# Substitutions in a nanobody against ribosomal protein bS6

The starting design is a 121-residue nanobody (VHH) modelled against the strands and neighbouring loops of small ribosomal subunit protein bS6 from Cyanophyceae.

Target sequence: MSHSYELVYILRPDLTEEQVQQVVNKYRDLLIEQKAEDVQIKIWGKRRLAYPIAKHQDGTYVQVNYTGDGTQVAPVERAMRLSDEVIRYLTIKLEEKKSAAKASESAQADKAEV

Starting design: QVQLVETGGGLVQPGGSLRLSCTASGFISSTYYMHWVRQAPGKGLEWLSSILAALAAISYADSVKGRFTISRDNAKNTLYLQMNSLQPDDTAVYFCARGRGYSPYGDYDYWGQGTQVTVSS

Folding the sequences together gives this model.
Amino acid sequence: MSHSYELVYILRPDLTEEQVQQVVNKYRDLLIEQKAEDVQIKIWGKRRLAYPIAKHQDGTYVQVNYTGDGTQVAPVERAMRLSDEVIRYLTIKLEEKKSAAKASESAQADKAEV
Amino acid sequence: QVQLVETGGGLVQPGGSLRLSCTASGFISSTYYMHWVRQAPGKGLEWLSSILAALAAISYADSVKGRFTISRDNAKNTLYLQMNSLQPDDTAVYFCARGRGYSPYGDYDYWGQGTQVTVSS
């Protein structure tokens, strides 16, 4: 009963690179403690927000993909909600790769021919 | 259940403007990456713009940056593409699509039927 999850969170923009890495490590370690597997982290970097969040015009985006049974989502999001560093977060359960790949590939092909 | 419907295409003169709409049903579009892509006659799909409203993220392809603006209306669950300074090379069928996850790299799980935009003098 293992599923793929994707978490994106935004850190306030006034953190140093070292502080960003410390926060990233904190949430990576929490995921591992919650038995997440295959944790992959991509730091998008500081970007202009399309609209202000907590009065910030920029934010540092971090993407995390992991495999788990879903029990990781609540404790990680609770920790982020209580955090001073995280100004936004969103977790999504990805649909099964085989089914989604078939549907997406087929839909793209059909639309391409139309 | 999940449905995307594009409207607003048509014939326009070079330099003109159009606004495309994509109405989503069966899901809350602000929590998904939503994309505009187009397909010119005899060509492959070209990604144009994406928005993930819940994370305040917007991006554009270089070919349309400055001319096209992606936006949305939360109350109507509707995505827009404002297209200005249109040129004949912008002639295509325009689609809105839902991303499977947060990756911008063309992994789409639902599509609209498309709307034709023709730029001709």

Residues are numbered sequentially along each chain, not by an antibody scheme. The binder's CDR2 loop lays L55 on the target's hydrophobic V8, I10 and L90, and runs alongside the target loop from L49 to Y51. CDR1 touches target L90 and I92, while CDR3 reaches target E6 and the stretch from L94 to K97.

All structures and outcomes here come from computational prediction, and none is measured. Each variant is compared with the reference, the best design so far, which is initially the starting design.

## L55V

Binder L55 rests on target V8, I10 and L90, and its backbone hydrogen-bonds to Y61. If it becomes valine, the binder is predicted to bind less strongly. The variant has no reliable pose, but a shorter side chain may fall short of this hydrophobic patch.

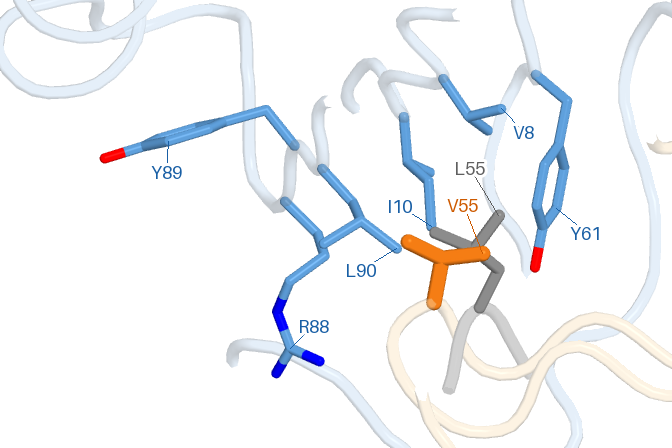
L55V near target V8, I10 and L90, with the old side chain gray, the new one orange and target residues blue. These views use one predicted model apiece and draw its polar contacts as dashes; some don't hold up in repeat predictions, and the text doesn't count them.

## R100Y

In CDR3, R100 lies against target L94 and K97 and hydrogen-bonds to the backbone of E95. The prediction for tyrosine is essentially unaltered binding. The pose shifts, yet Y100 makes the same contacts, suggesting that they need no positive charge. The reference keeps arginine.

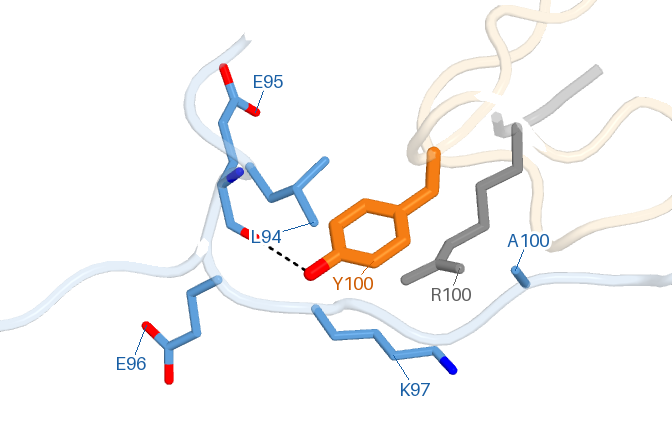
R100Y beside target L94, E95 and K97.

## R98Y

Binder R98, also in CDR3, forms a salt bridge with target E95. With R98Y, the binder is expected to bind far less avidly. No dependable pose emerges. The likely cost is the lost charge pair, especially as the binder's negative D109 also sits near E95.

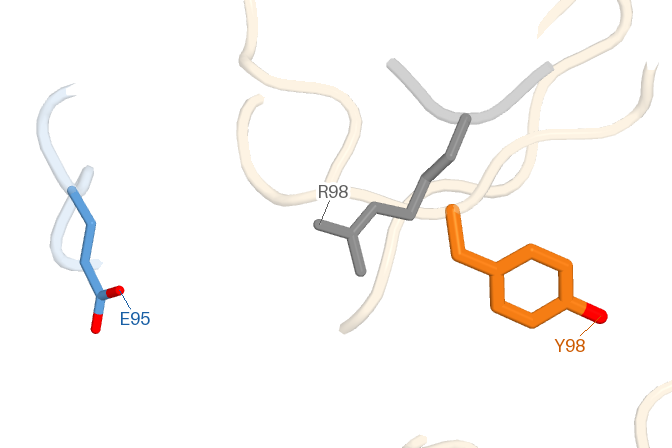
R98Y with target E95.

## R100K

Lysine retains the charge of binder R100, which contacts target L94, E95 and K97. If this substitution is made, predicted binding weakens, and the binder cannot be placed with confidence. Since tyrosine is tolerated, a broad, flat group able to donate a hydrogen bond may matter more here than charge.

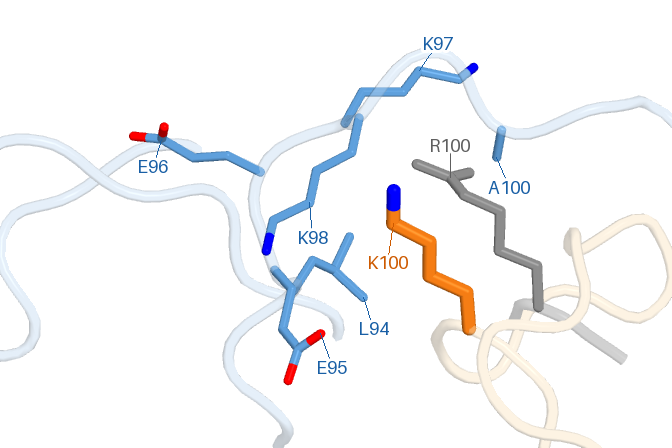
R100K alongside target L94, E95, E96 and K97.

## L55F

This substitution puts an aromatic ring where binder L55 meets target V8, I10 and L90. The modelled result is greatly impaired binding. The new contacts are uncertain, but a wide, rigid ring may fit poorly against these strands despite being hydrophobic.

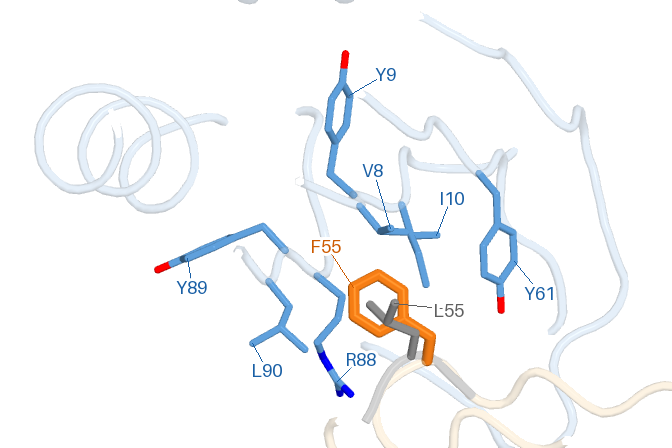
L55F among target V8, I10, Y61 and L90.

## Y102V

Y102 in CDR3 touches target E6, V8, L90 and I92, with a hydrogen bond from its backbone to E6. With valine, the prediction is that the binder may well bind much as before. V102 keeps that bond and most of the packing, trading L90 for Q63, so the ring appears dispensable. The substitution is not carried forward.

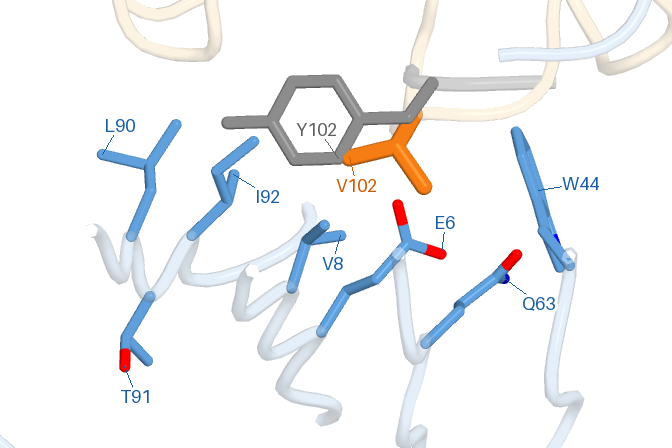
Y102V near target E6, V8, Q63, L90 and I92.

## A56I

A56 in CDR2 nestles against target L49 and Y51, while its backbone hydrogen-bonds to Y61 and to the backbone of A50. If it becomes isoleucine, the binder is predicted to bind far less strongly. There is no trustworthy pose to inspect. Backbone hydrogen bonds need a close approach, which a bulky, branched side chain could prevent.

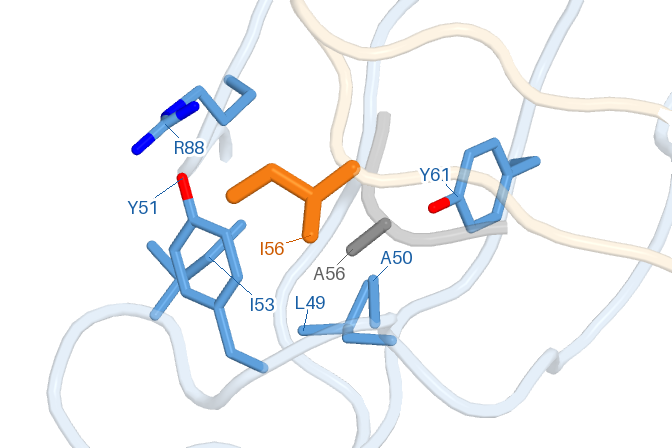
A56I with target L49, A50, Y51 and Y61.

## L55N

Asparagine is close in size to binder L55 but presents an amide to target V8, I10 and L90. The computed outcome is severely impaired binding, with no settled pose. Burying an amide probably costs hydrogen bonds to water that these nonpolar side chains cannot replace.

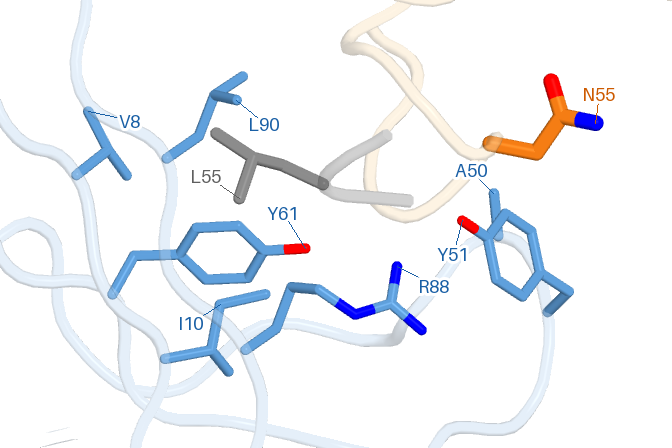
L55N laid onto the reference's pose, near target V8, I10 and L90.

## Y102E

Here an acid replaces binder Y102, which lies against target E6, V8, L90 and I92. With Y102E, the binder is expected to bind less avidly. Its placement is uncertain, but unlike tyrosine or valine, glutamate would bring a negative charge beside E6 and into largely hydrophobic surroundings.

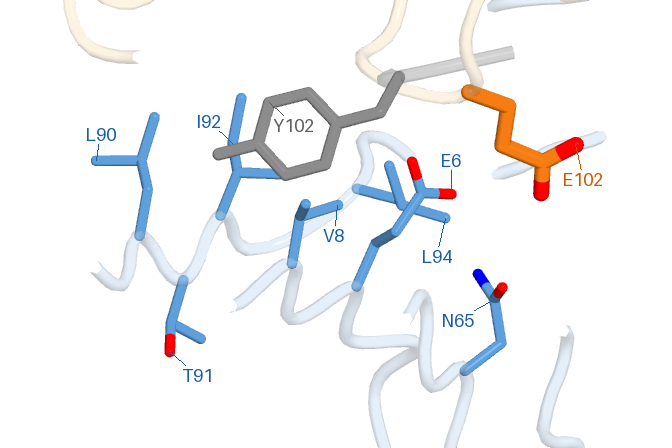
Y102E laid onto the reference's pose, near target E6, V8, L90 and I92.

## L55M

Methionine offers a longer, unbranched chain where binder L55 touches target V8, I10 and L90. If the binder takes this substitution, it is predicted to bind more strongly. M55 keeps leucine's contacts and adds target Y9, R88 and Y89. As the pose shifts, the backbone of binder A54 gains a hydrogen bond to target Y51, and binder Y102 stops packing against target E6.

A flexible, nonpolar chain may follow this surface in a way that short valine, rigid phenylalanine and polar asparagine cannot. This variant becomes the reference.

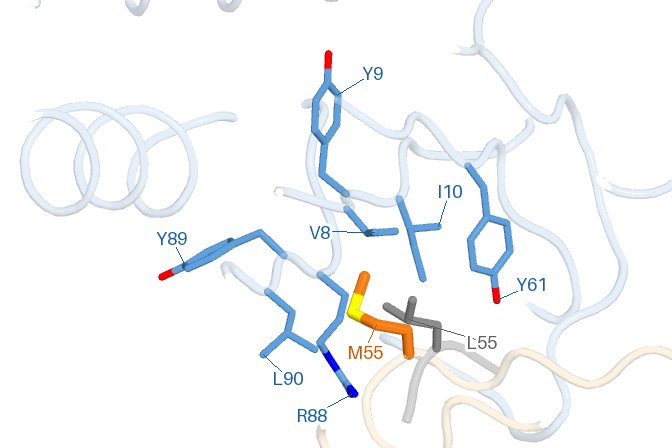
L55M among target V8, Y9, I10, R88, Y89 and L90.

## A56D

In the new reference, binder A56 touches target L49, A50 and Y51 and retains its backbone bonds to A50 and Y61. The prediction for aspartate is sharply impaired binding, without a reliable pose. Both a hydrophobic and a charged replacement fare badly, which points to limited room, though burying a charge may add to the cost.

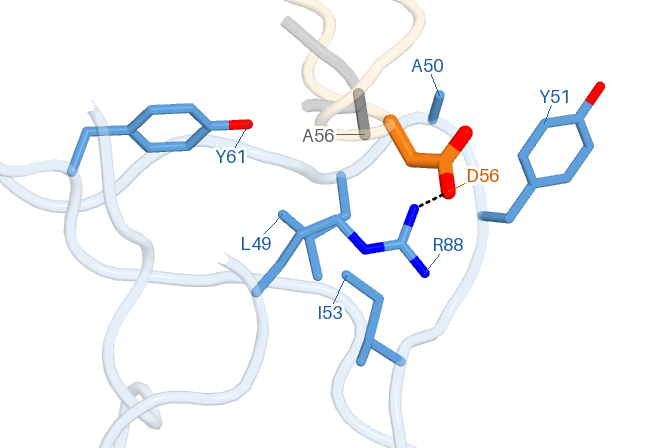
A56D beside target L49, A50, Y51 and Y61.

## A57S

A57 in CDR2 leans on target Y61. With serine, the binder is expected to bind about as before. S57 only grazes target A50 and Y61, and in the shifted pose binder T31 picks up contact with target L90. The hydroxyl seems to find no useful partner, and the reference is unchanged.

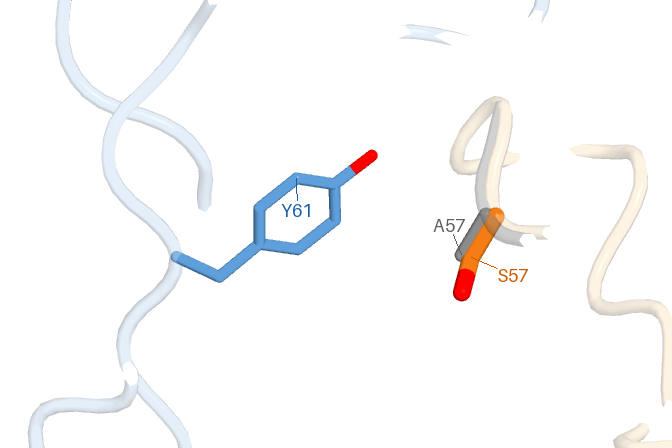
A57S with target Y61.

## I58L

I58, also in CDR2, sits against target A50. If it becomes leucine, the binder is predicted to bind about as strongly. The pose moves but L58 still meets A50, so this contact seems indifferent to where the chain branches. Isoleucine stays.

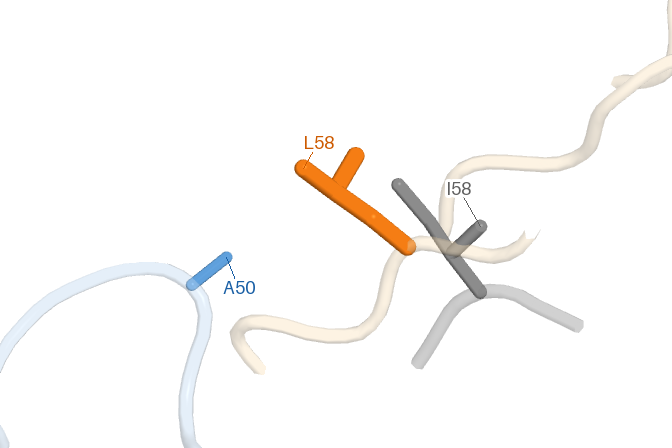
I58L next to target A50.

## Y33H

Y33 in CDR1 rests against target W44. The modelled result for histidine is greatly impaired binding. No pose is secure enough to interpret, although a smaller, more polar ring may be poorly suited to lying beside tryptophan.

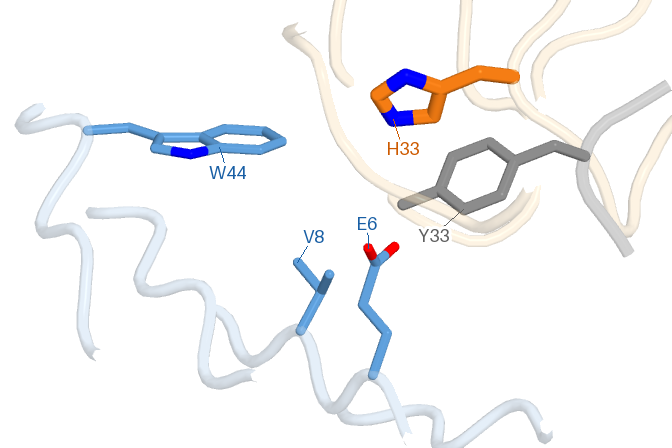
Y33H near target E6, V8 and W44.

## Y33L

Leucine removes the ring that binder Y33 sets against target W44. With Y33L, the modelled binder may well bind much as before. L33 makes no consistent target contact, but the pose shifts so that binder T31 meets target L90 and binder Y102 packs against target E6 and V8.

These gains may offset the loss. Losing the contact with W44 is therefore unlikely to explain the histidine result on its own. The reference keeps Y33.

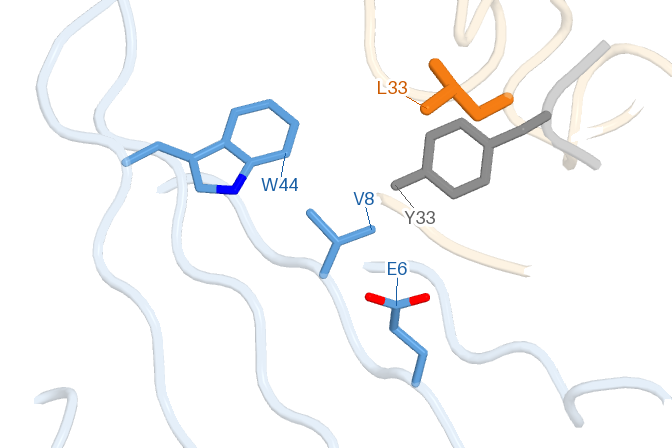
Y33L near target E6, V8 and W44.

## A57Y

Tyrosine places a large ring where binder A57 touches target Y61. If this substitution is made, the binder is predicted to bind far more strongly. Y57 packs against target W44 and R47 as well as Y61. The pose shifts, bringing binder T31 onto target L90 and binder Y33 onto target I92, while the backbone of binder I58 hydrogen-bonds to target R47.

The ring probably covers a surface beyond the reach of alanine or serine, and aromatic residues and arginine are both good partners for tyrosine. This variant becomes the reference.

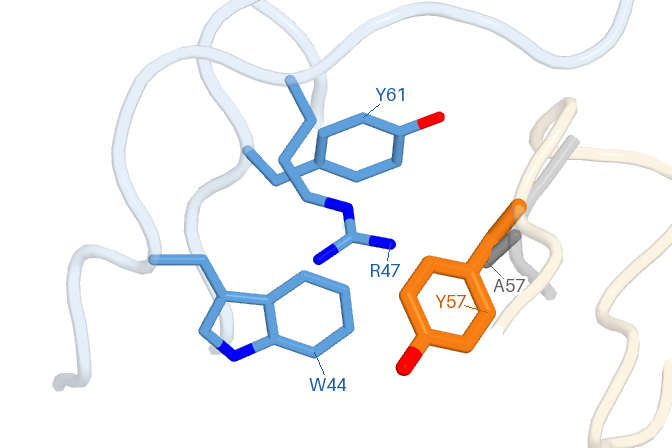
A57Y among target W44, R47 and Y61.

## The design with L55M and A57Y

The best design overall carries L55M and A57Y, both in CDR2. It is predicted to bind far more strongly than the starting design, and its interface is modelled with confidence.

Final design: QVQLVETGGGLVQPGGSLRLSCTASGFISSTYYMHWVRQAPGKGLEWLSSILAAMAYISYADSVKGRFTISRDNAKNTLYLQMNSLQPDDTAVYFCARGRGYSPYGDYDYWGQGTQVTVSS

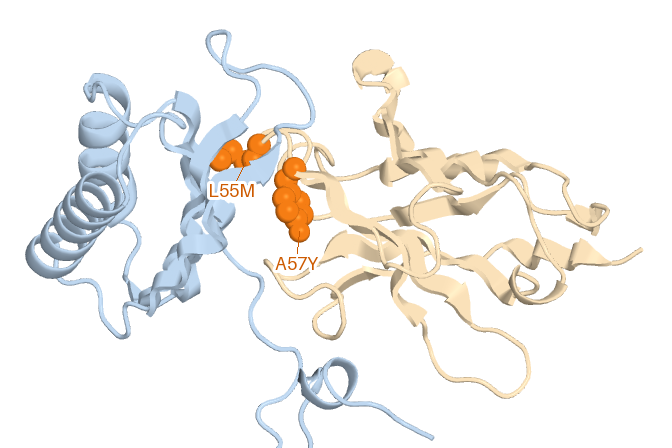
The whole final complex, with the target pale blue, the binder pale orange and the side chains changed by L55M and A57Y as orange spheres.

## What this target wants from a binder

The predictions favor an interface centred on three adjacent CDR2 residues with different needs. Binder position 55 does best with a flexible, nonpolar methionine over target V8, I10 and L90. Position 56 favors a small alanine where the backbone pairs with target A50. Position 57 benefits from a large aromatic side chain, tyrosine, against target W44, R47 and Y61.

In CDR3, the predictions favor keeping R98 opposite target E95. There is more latitude elsewhere in the binder: arginine or tyrosine at 100, tyrosine or valine at 102, isoleucine or leucine at 58, and tyrosine or leucine at 33.

They argue against short, aromatic or polar replacements at 55, larger side chains at 56 and loss of the positive charge at 98, as well as lysine at 100, glutamate at 102 and histidine at 33.